Researcher: The target is a bacterial HTH arsR-type domain-containing protein: MNSIFKALADPTRRKVLELLRERPMTAGELADRFPVSRPTMSAHFAVLKEADLIDSLKIGTTITYQLKLTVLEDALLGFARLFSPTAEEPATPRTDPTPPQEGTTK
The starting nanobody, numbered sequentially along its chain, is: QLQLVESGGGLVQAGGSLRLSCTASGSALIMGWFRQGPGKEREFVASILRILGLTYYADSVKGRFTISRDNAKNTLYLQMNSLKSEDTAVYYCAALSVSRDGEPSDHWGKGTRVTVSS

Computed backbone of the complex, before any changes:
């Protein structure tokens, strides 16, 4: 199983990533956005870091997180290759052609 | 049991535009478009991540096609501009969903035909 998919299954972790898309944030800033315990938030950060979805920087006693896009970009590329026609495609027997439609149909 | 229903295919002249839609019965982590032209193997067109809005395009469509989505409606779009005859294909909506235990599963629509006349 790809650790990225497991990391993204949780809605709290998804929201953490959305917040970090806007800017880097400290562990405290992130934890304050959620109604869960500090240990629970630390566990979420660890899962995201293990999946290489975030980086951390410690300056003194402060930990700041930032989003890493390379792993997500690789996941999108892998999506394209997972559905490559080099393997048997289970959807092919169920595909019916859509009748032709006139142009500009939206 | 994620269901995907495409619409918006049709006949269009070269240089024209079409917008494809794909309505999903639920949410998915990654959604995208694939196509299969006459006598060709199925090929990737574009994909989009549900969170963050990250996109990826095949080189053959970059700059001409735009993938987008409306999360509130669970609907994926493909805006196709500057269409060429080589874009003629059956276009398939595809999705990757993730279960509560993190297990991915793939889902496919039935396809919608796009024909670009010269």
């Amino acid at each position: 199983m790809n650790s990225i998919f497991k990391a993204l299954a949780d809605p709290t972790r998804r929201k953490v990533l959305e917040l970090l898309r806007e800017r880097p944030m400290t562990a405290g800033e992130l934890a304050d956005r959620f109604p869960v315990s500090r240990p629970t938030m630390s566990a979420h950060f660890a899962v995201l870091k293990e999946a290489d979805l975030i980086d951390s920087l410690k300056i003194g006693t402060t930990i700041t997180y930032q989003l890493k896009l390379t792993v997500l970009e690789d996941a999108l590329l892998g999506f394209a290759r997972l559905f490559s026609p080099t393997a048997e495609e289970p959807a092919t027997p169920r595909t019916d052609p859509t009748p032709p439609q006139e142009g500009t149909t939206k | 049991q994620l269901q995907l229903v495409e619409s918006g295919g049709g006949l269009v002249q070269a240089g024209g535009s079409l917008r494809l839609s794909c309505t999903a019965s639920g949410s998915a982590l990654i959604m995208g478009w694939f196509r299969q032209g006459p006598g060709k193997e199925r090929e990737f067109v574009a994909s989009i991540l549900r969170i963050l809005g990250l996109t990826y395009y095949a080189d053959s469509v970059k700059g001409r096609f735009t993938i987008s989505r409306d999360n509130a409606k669970n609907t994926l779009y493909l805006q196709m501009n500057s269409l060429k005859s080589e874009d003629t294909a059956v276009y398939y909506c595809a999705a990757l969903s993730v279960s509560r235990d993190g297990e991915p599963s793939d889902h496919w629509g039935k396809g919608t035909r796009v024909t670009v006349s010269s």

Modeller: Every structure and outcome here is a computed prediction, with no experimental confirmation.

Researcher: Is the interaction likely to be reinforced by L54→H, in the binder's CDR2?

Modeller: No, it is predicted to be badly undermined. Leucine rests against target L69 and L72, whereas the histidine mutant has no reliable placement. A polar ring probably suits these leucines poorly.

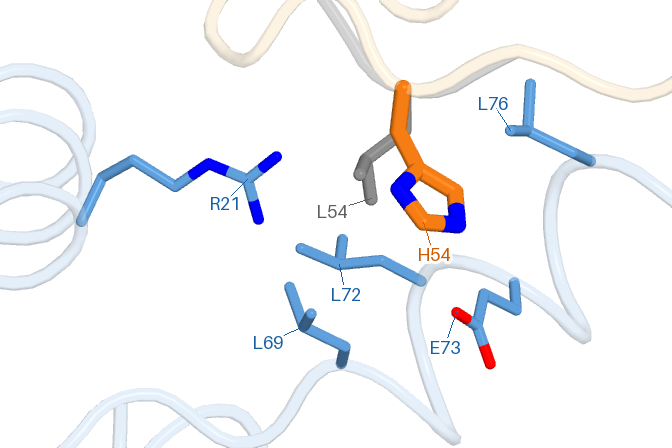
L54→H overlaid on the earlier pose, with the old side chain gray, the new one orange, and target residues including L69 and L72 blue. These views use one predicted model apiece and draw its polar contacts as dashes; a bond that most other predictions lack is treated as absent in the text.

Researcher: Does L52→D, in the same loop, strengthen or weaken the complex?

Modeller: It weakens the modelled complex greatly. Leucine lies against target E18 and R21, and with aspartate the binding pose becomes uncertain. Lost nonpolar surface and a negative charge near E18 may both contribute.

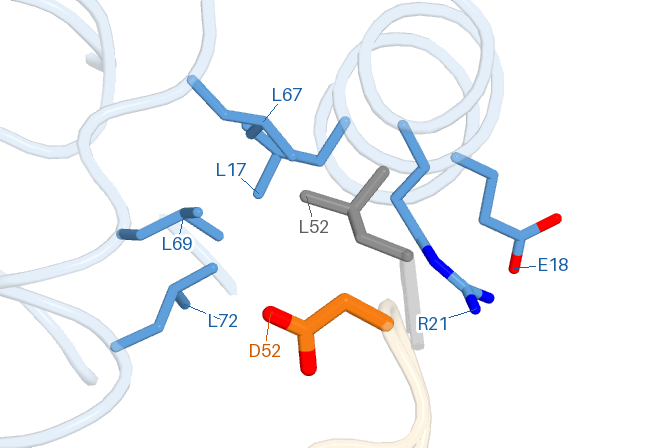
L52→D beside target L17, E18 and R21.

Researcher: Does L54→W reduce the binder's affinity?

Modeller: Yes, predicted affinity falls sharply. Leucine's fit against target L69 and L72 gives way to an unreliable pose. Tryptophan is hydrophobic too, so size or shape may be the problem.

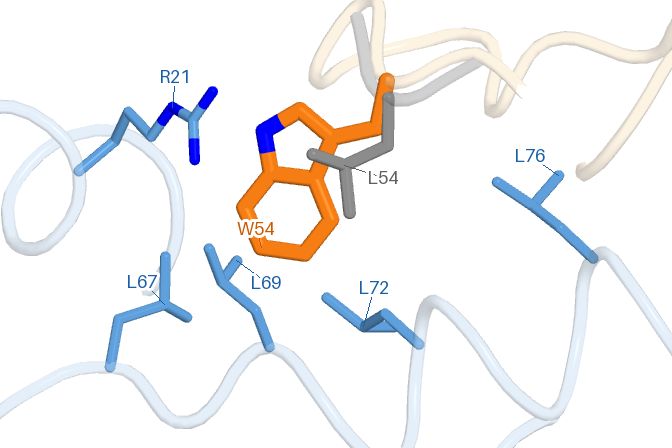
L54→W overlaid on the earlier pose, near target L69 and L72.

Researcher: Is L54→Q likely to reinforce the interaction?

Modeller: No, a large loss is expected, again with no dependable pose. Target L69 and L72 seem to prefer a compact aliphatic partner to a polar or bulky one.

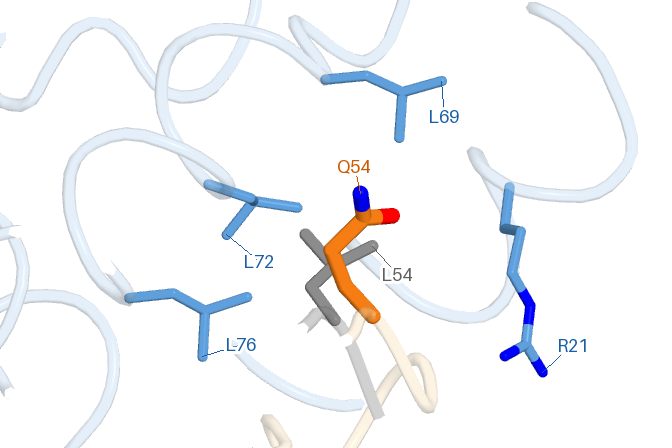
L54→Q near target L69, L72 and L76.

Researcher: Does L96→R, in CDR3, strengthen or weaken the complex?

Modeller: It strengthens the predicted complex greatly, and this mutant becomes the template for further swaps. Arginine meets target F5 and F79, as leucine does, but the pose shifts: binder R42 gains target F83, binder A94 gains F79, and binder W108 gains L82. Its long side chain can lie along aromatic rings and may seat the binder better.

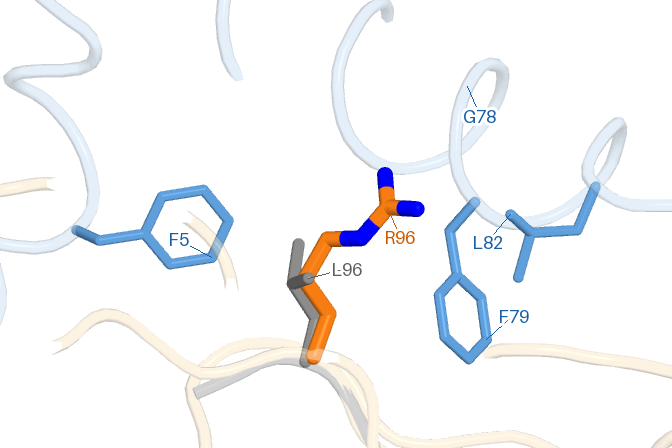
L96→R near target F5, F79 and L82, with the old binder overlaid on the new pose.

Researcher: Does D101→S, further along CDR3, reduce affinity?

Modeller: No, predicted affinity seems steady. The pose moves, but neither residue touches the target consistently. The template keeps D101.

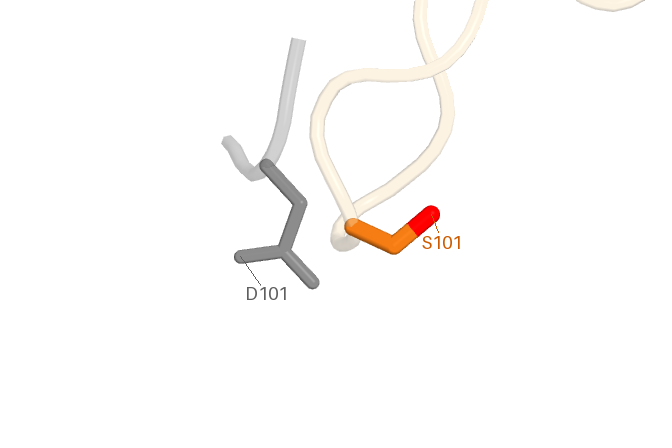
D101→S, with no target residue close enough to draw.

Researcher: Is the interaction likely to be reinforced by L52→Q?

Modeller: No, it is predicted to suffer severely. In the template, L52 nestles among target L17, E18, R21 and L67, and makes backbone hydrogen bonds with E18 and R21. Glutamine keeps only the R21 bond in a shifted pose, and binder I51 leaves target L8. The amide apparently cannot replace leucine's nonpolar packing.

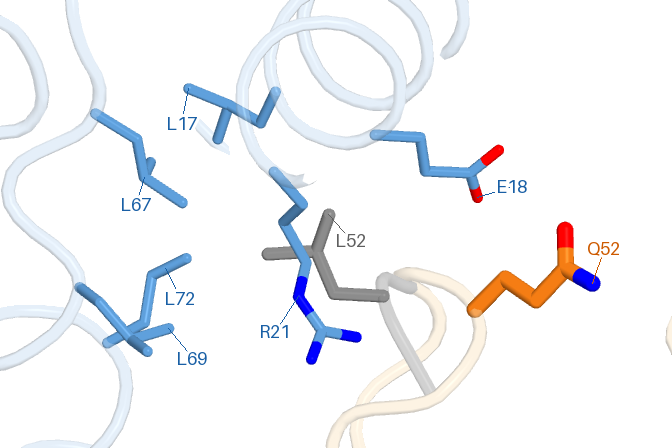
L52→Q among target L17, E18, R21 and L67.

Researcher: Does S47→T, at the base of CDR2, strengthen or weaken the complex?

Modeller: It strengthens the modelled complex and joins the template. Serine touches target F79, while threonine also reaches L76, plausibly through its extra methyl group. The pose shifts and binder I51 loses target L8 here too, so that contact looks dispensable.

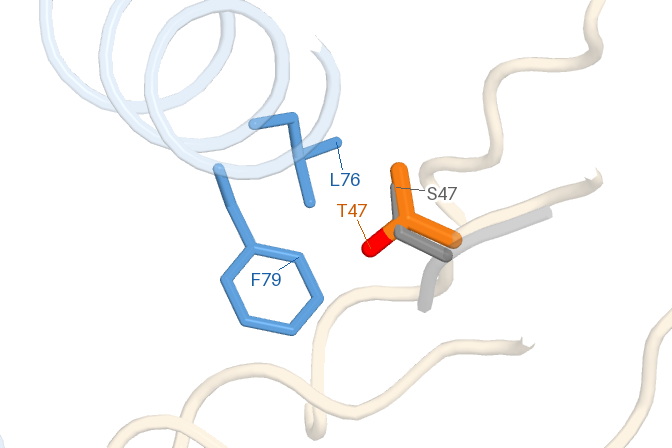
S47→T beside target L76 and F79.

Researcher: Does S97→M, in CDR3, reduce affinity?

Modeller: Yes, computed affinity decreases. Serine only grazes target F5, and methionine finds no lasting partner. So small a change in contacts does not explain the loss.

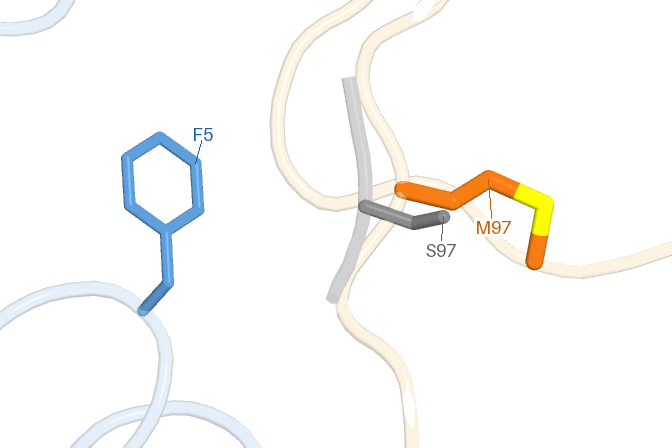
S97→M near target F5.

Researcher: Is L52→N likely to reinforce the interaction?

Modeller: No, the prediction is much worse. Asparagine retains contact with target R21 but gives up L17, E18, L67 and the backbone hydrogen bonds. Binder I30 also leaves target F5, and binder R50 parts from the similarly charged target R14. A short polar group seems unable to anchor this loop.

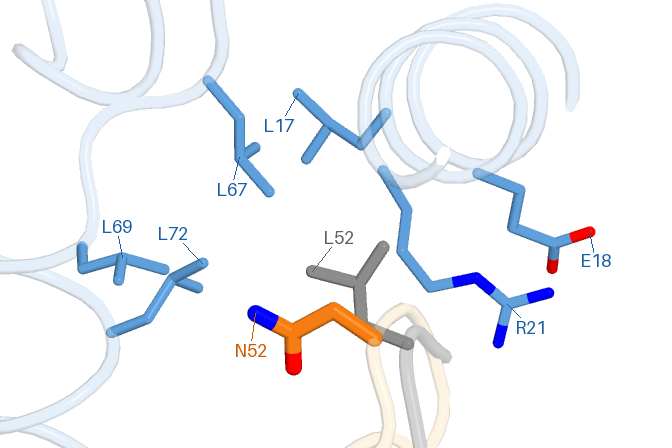
L52→N among target L17, E18, R21 and L67.

Researcher: Does the neighbouring swap I51→A strengthen or weaken the complex?

Modeller: It weakens the predicted complex considerably. Isoleucine covers target R14 and L17, while alanine reaches only R14. Binder L52 picks up target L72 but loses its hydrogen bond to E18, and binder I30 loses target A75. Isoleucine's bulk probably helps position the loop.

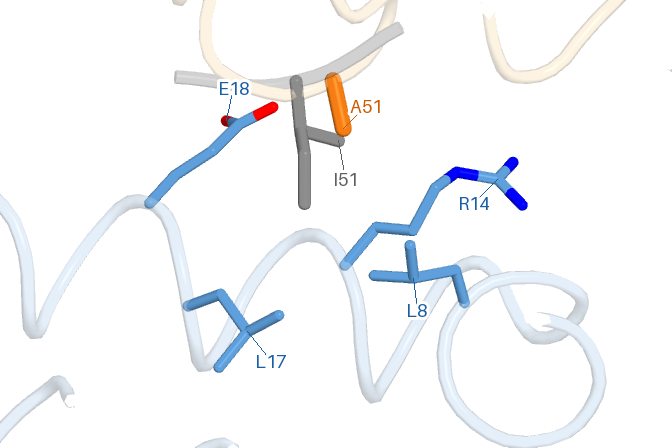
I51→A near target L8, R14, L17 and E18.

Researcher: Does E103→M, in CDR3, reduce affinity?

Modeller: No, modelled affinity stays about level. Glutamate has no consistent partner, and methionine meets target M1. A chain end is often mobile, which may make this contact worth little. The template keeps E103.

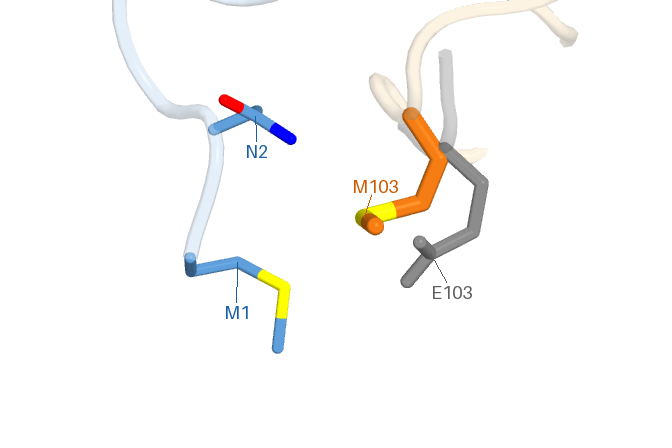
E103→M near target M1 and N2.

Researcher: Is the interaction likely to be reinforced by L52→E?

Modeller: No, it is expected to be heavily undermined. Glutamate keeps the backbone hydrogen bond with target E18 but loses the one with R21, along with all of leucine's packing. It also brings a negative charge close to E18, probably adding repulsion.

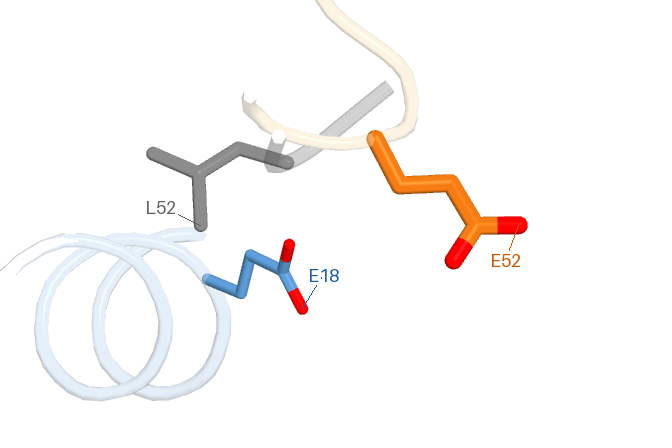
L52→E beside target E18, with the old binder overlaid on the new pose.

Researcher: Does R96→I strengthen or weaken the complex?

Modeller: It weakens the computed complex greatly. Isoleucine keeps target F5 and F79 and adds F83, which binder D106 now touches too. However, the pose shifts, and binder I30, F34 and R50 lose target A75, L82 and R14, respectively. Overall seating may matter more than the added contacts.

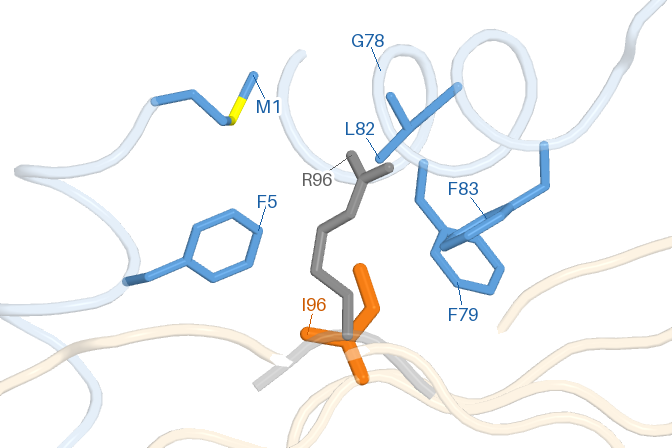
R96→I near target F5, F79, L82 and F83.

Researcher: Does M31→I, at the end of CDR1, reduce affinity?

Modeller: Yes, predicted affinity drops. Either residue merely brushes target F79. Binder I51 regains target L8, while binder L52 loses its hydrogen bond to E18, so the effect may be indirect.

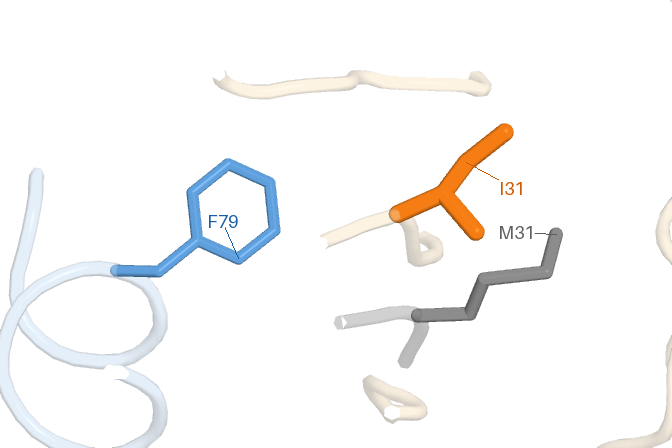
M31→I near target F79.

Researcher: Is Y56→Q, just past the CDR2 loop, likely to reinforce the interaction?

Modeller: No, it is predicted to undermine it. Tyrosine spans target L77 and A80, whereas glutamine touches L76 instead, and the bond between binder L52 and target E18 disappears. A broad ring probably covers this nonpolar stretch of helix better.

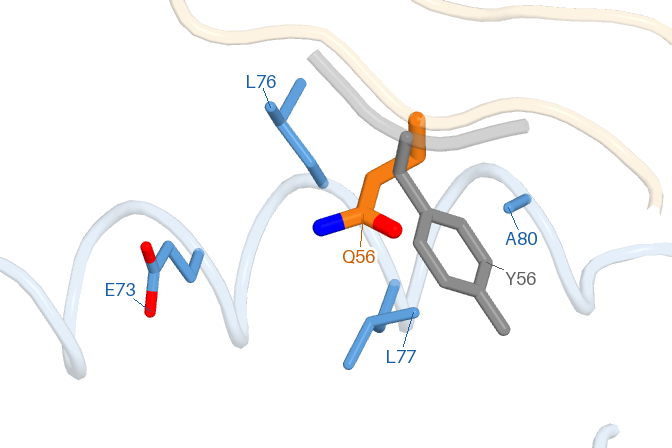
Y56→Q beside target L76, L77 and A80.

Researcher: Does R96→M strengthen or weaken the complex?

Modeller: It weakens the modelled complex severely. Methionine keeps target F5 and F79 and adds L82, while binder L52 loses its hydrogen bond to E18. Leucine, isoleucine and methionine all trail arginine, suggesting that its flat, charged tip matters, though the contacts do not show how.

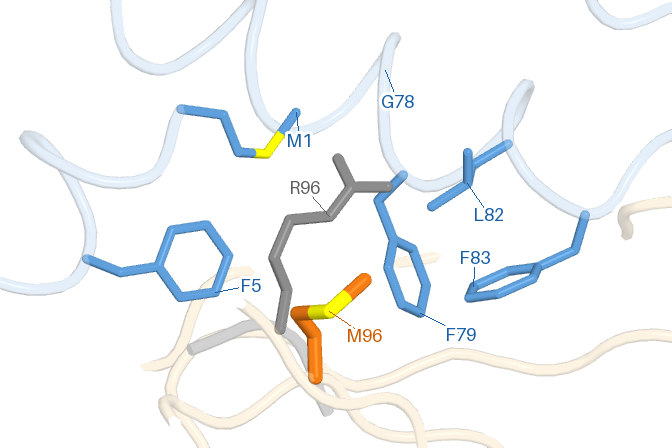
R96→M near target F5, F79 and L82.

Researcher: Which design comes out best overall?

Modeller: The template carrying L96→R and S47→T. It is predicted to bind far better than the starting nanobody, with a confidently modelled interface: QLQLVESGGGLVQAGGSLRLSCTASGSALIMGWFRQGPGKEREFVATILRILGLTYYADSVKGRFTISRDNAKNTLYLQMNSLKSEDTAVYYCAARSVSRDGEPSDHWGKGTRVTVSS

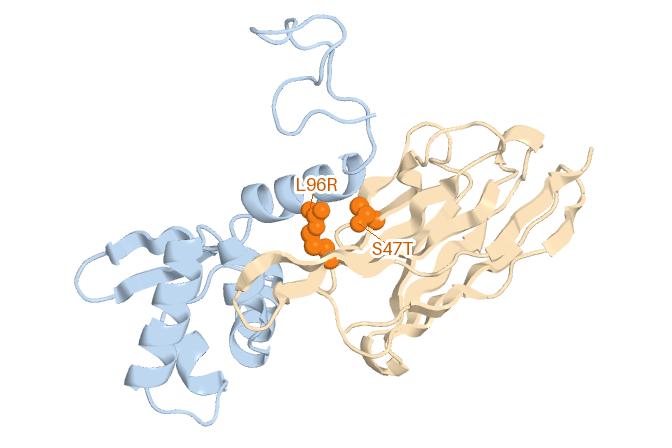
The final complex, with the target pale blue, the binder pale orange, and binder T47 and R96 as orange spheres.

Researcher: What does this target want from a binder?

Modeller: The predictions favor close-fitting cover for a largely hydrophobic, helical surface. On the binder, that means arginine at 96 against target F5 and F79, threonine at 47 against L76 and F79, and tyrosine's ring at 56 over L77 and A80. In CDR2 they favor branched aliphatic side chains: I51 against target R14 and L17, and L52 among L17, E18, R21 and L67 with its backbone hydrogen bonds intact. Binder L29, I30, F34, F44, L49, V98 and W108 supply further nonpolar contact, though no swap tests them.

The predictions disfavor acids or amides at binder position 52 despite its charged neighbours, as well as alanine at 51, glutamine at 56 and aliphatic replacements at 96. Binder M31 and S97 fare better unchanged despite their marginal contacts. Leucine beats polar or bulky residues at 54 in the starting design, although it is not among the final interface contacts. An added contact alone is a poor guide, since the predictions seem to depend on how the whole binder sits.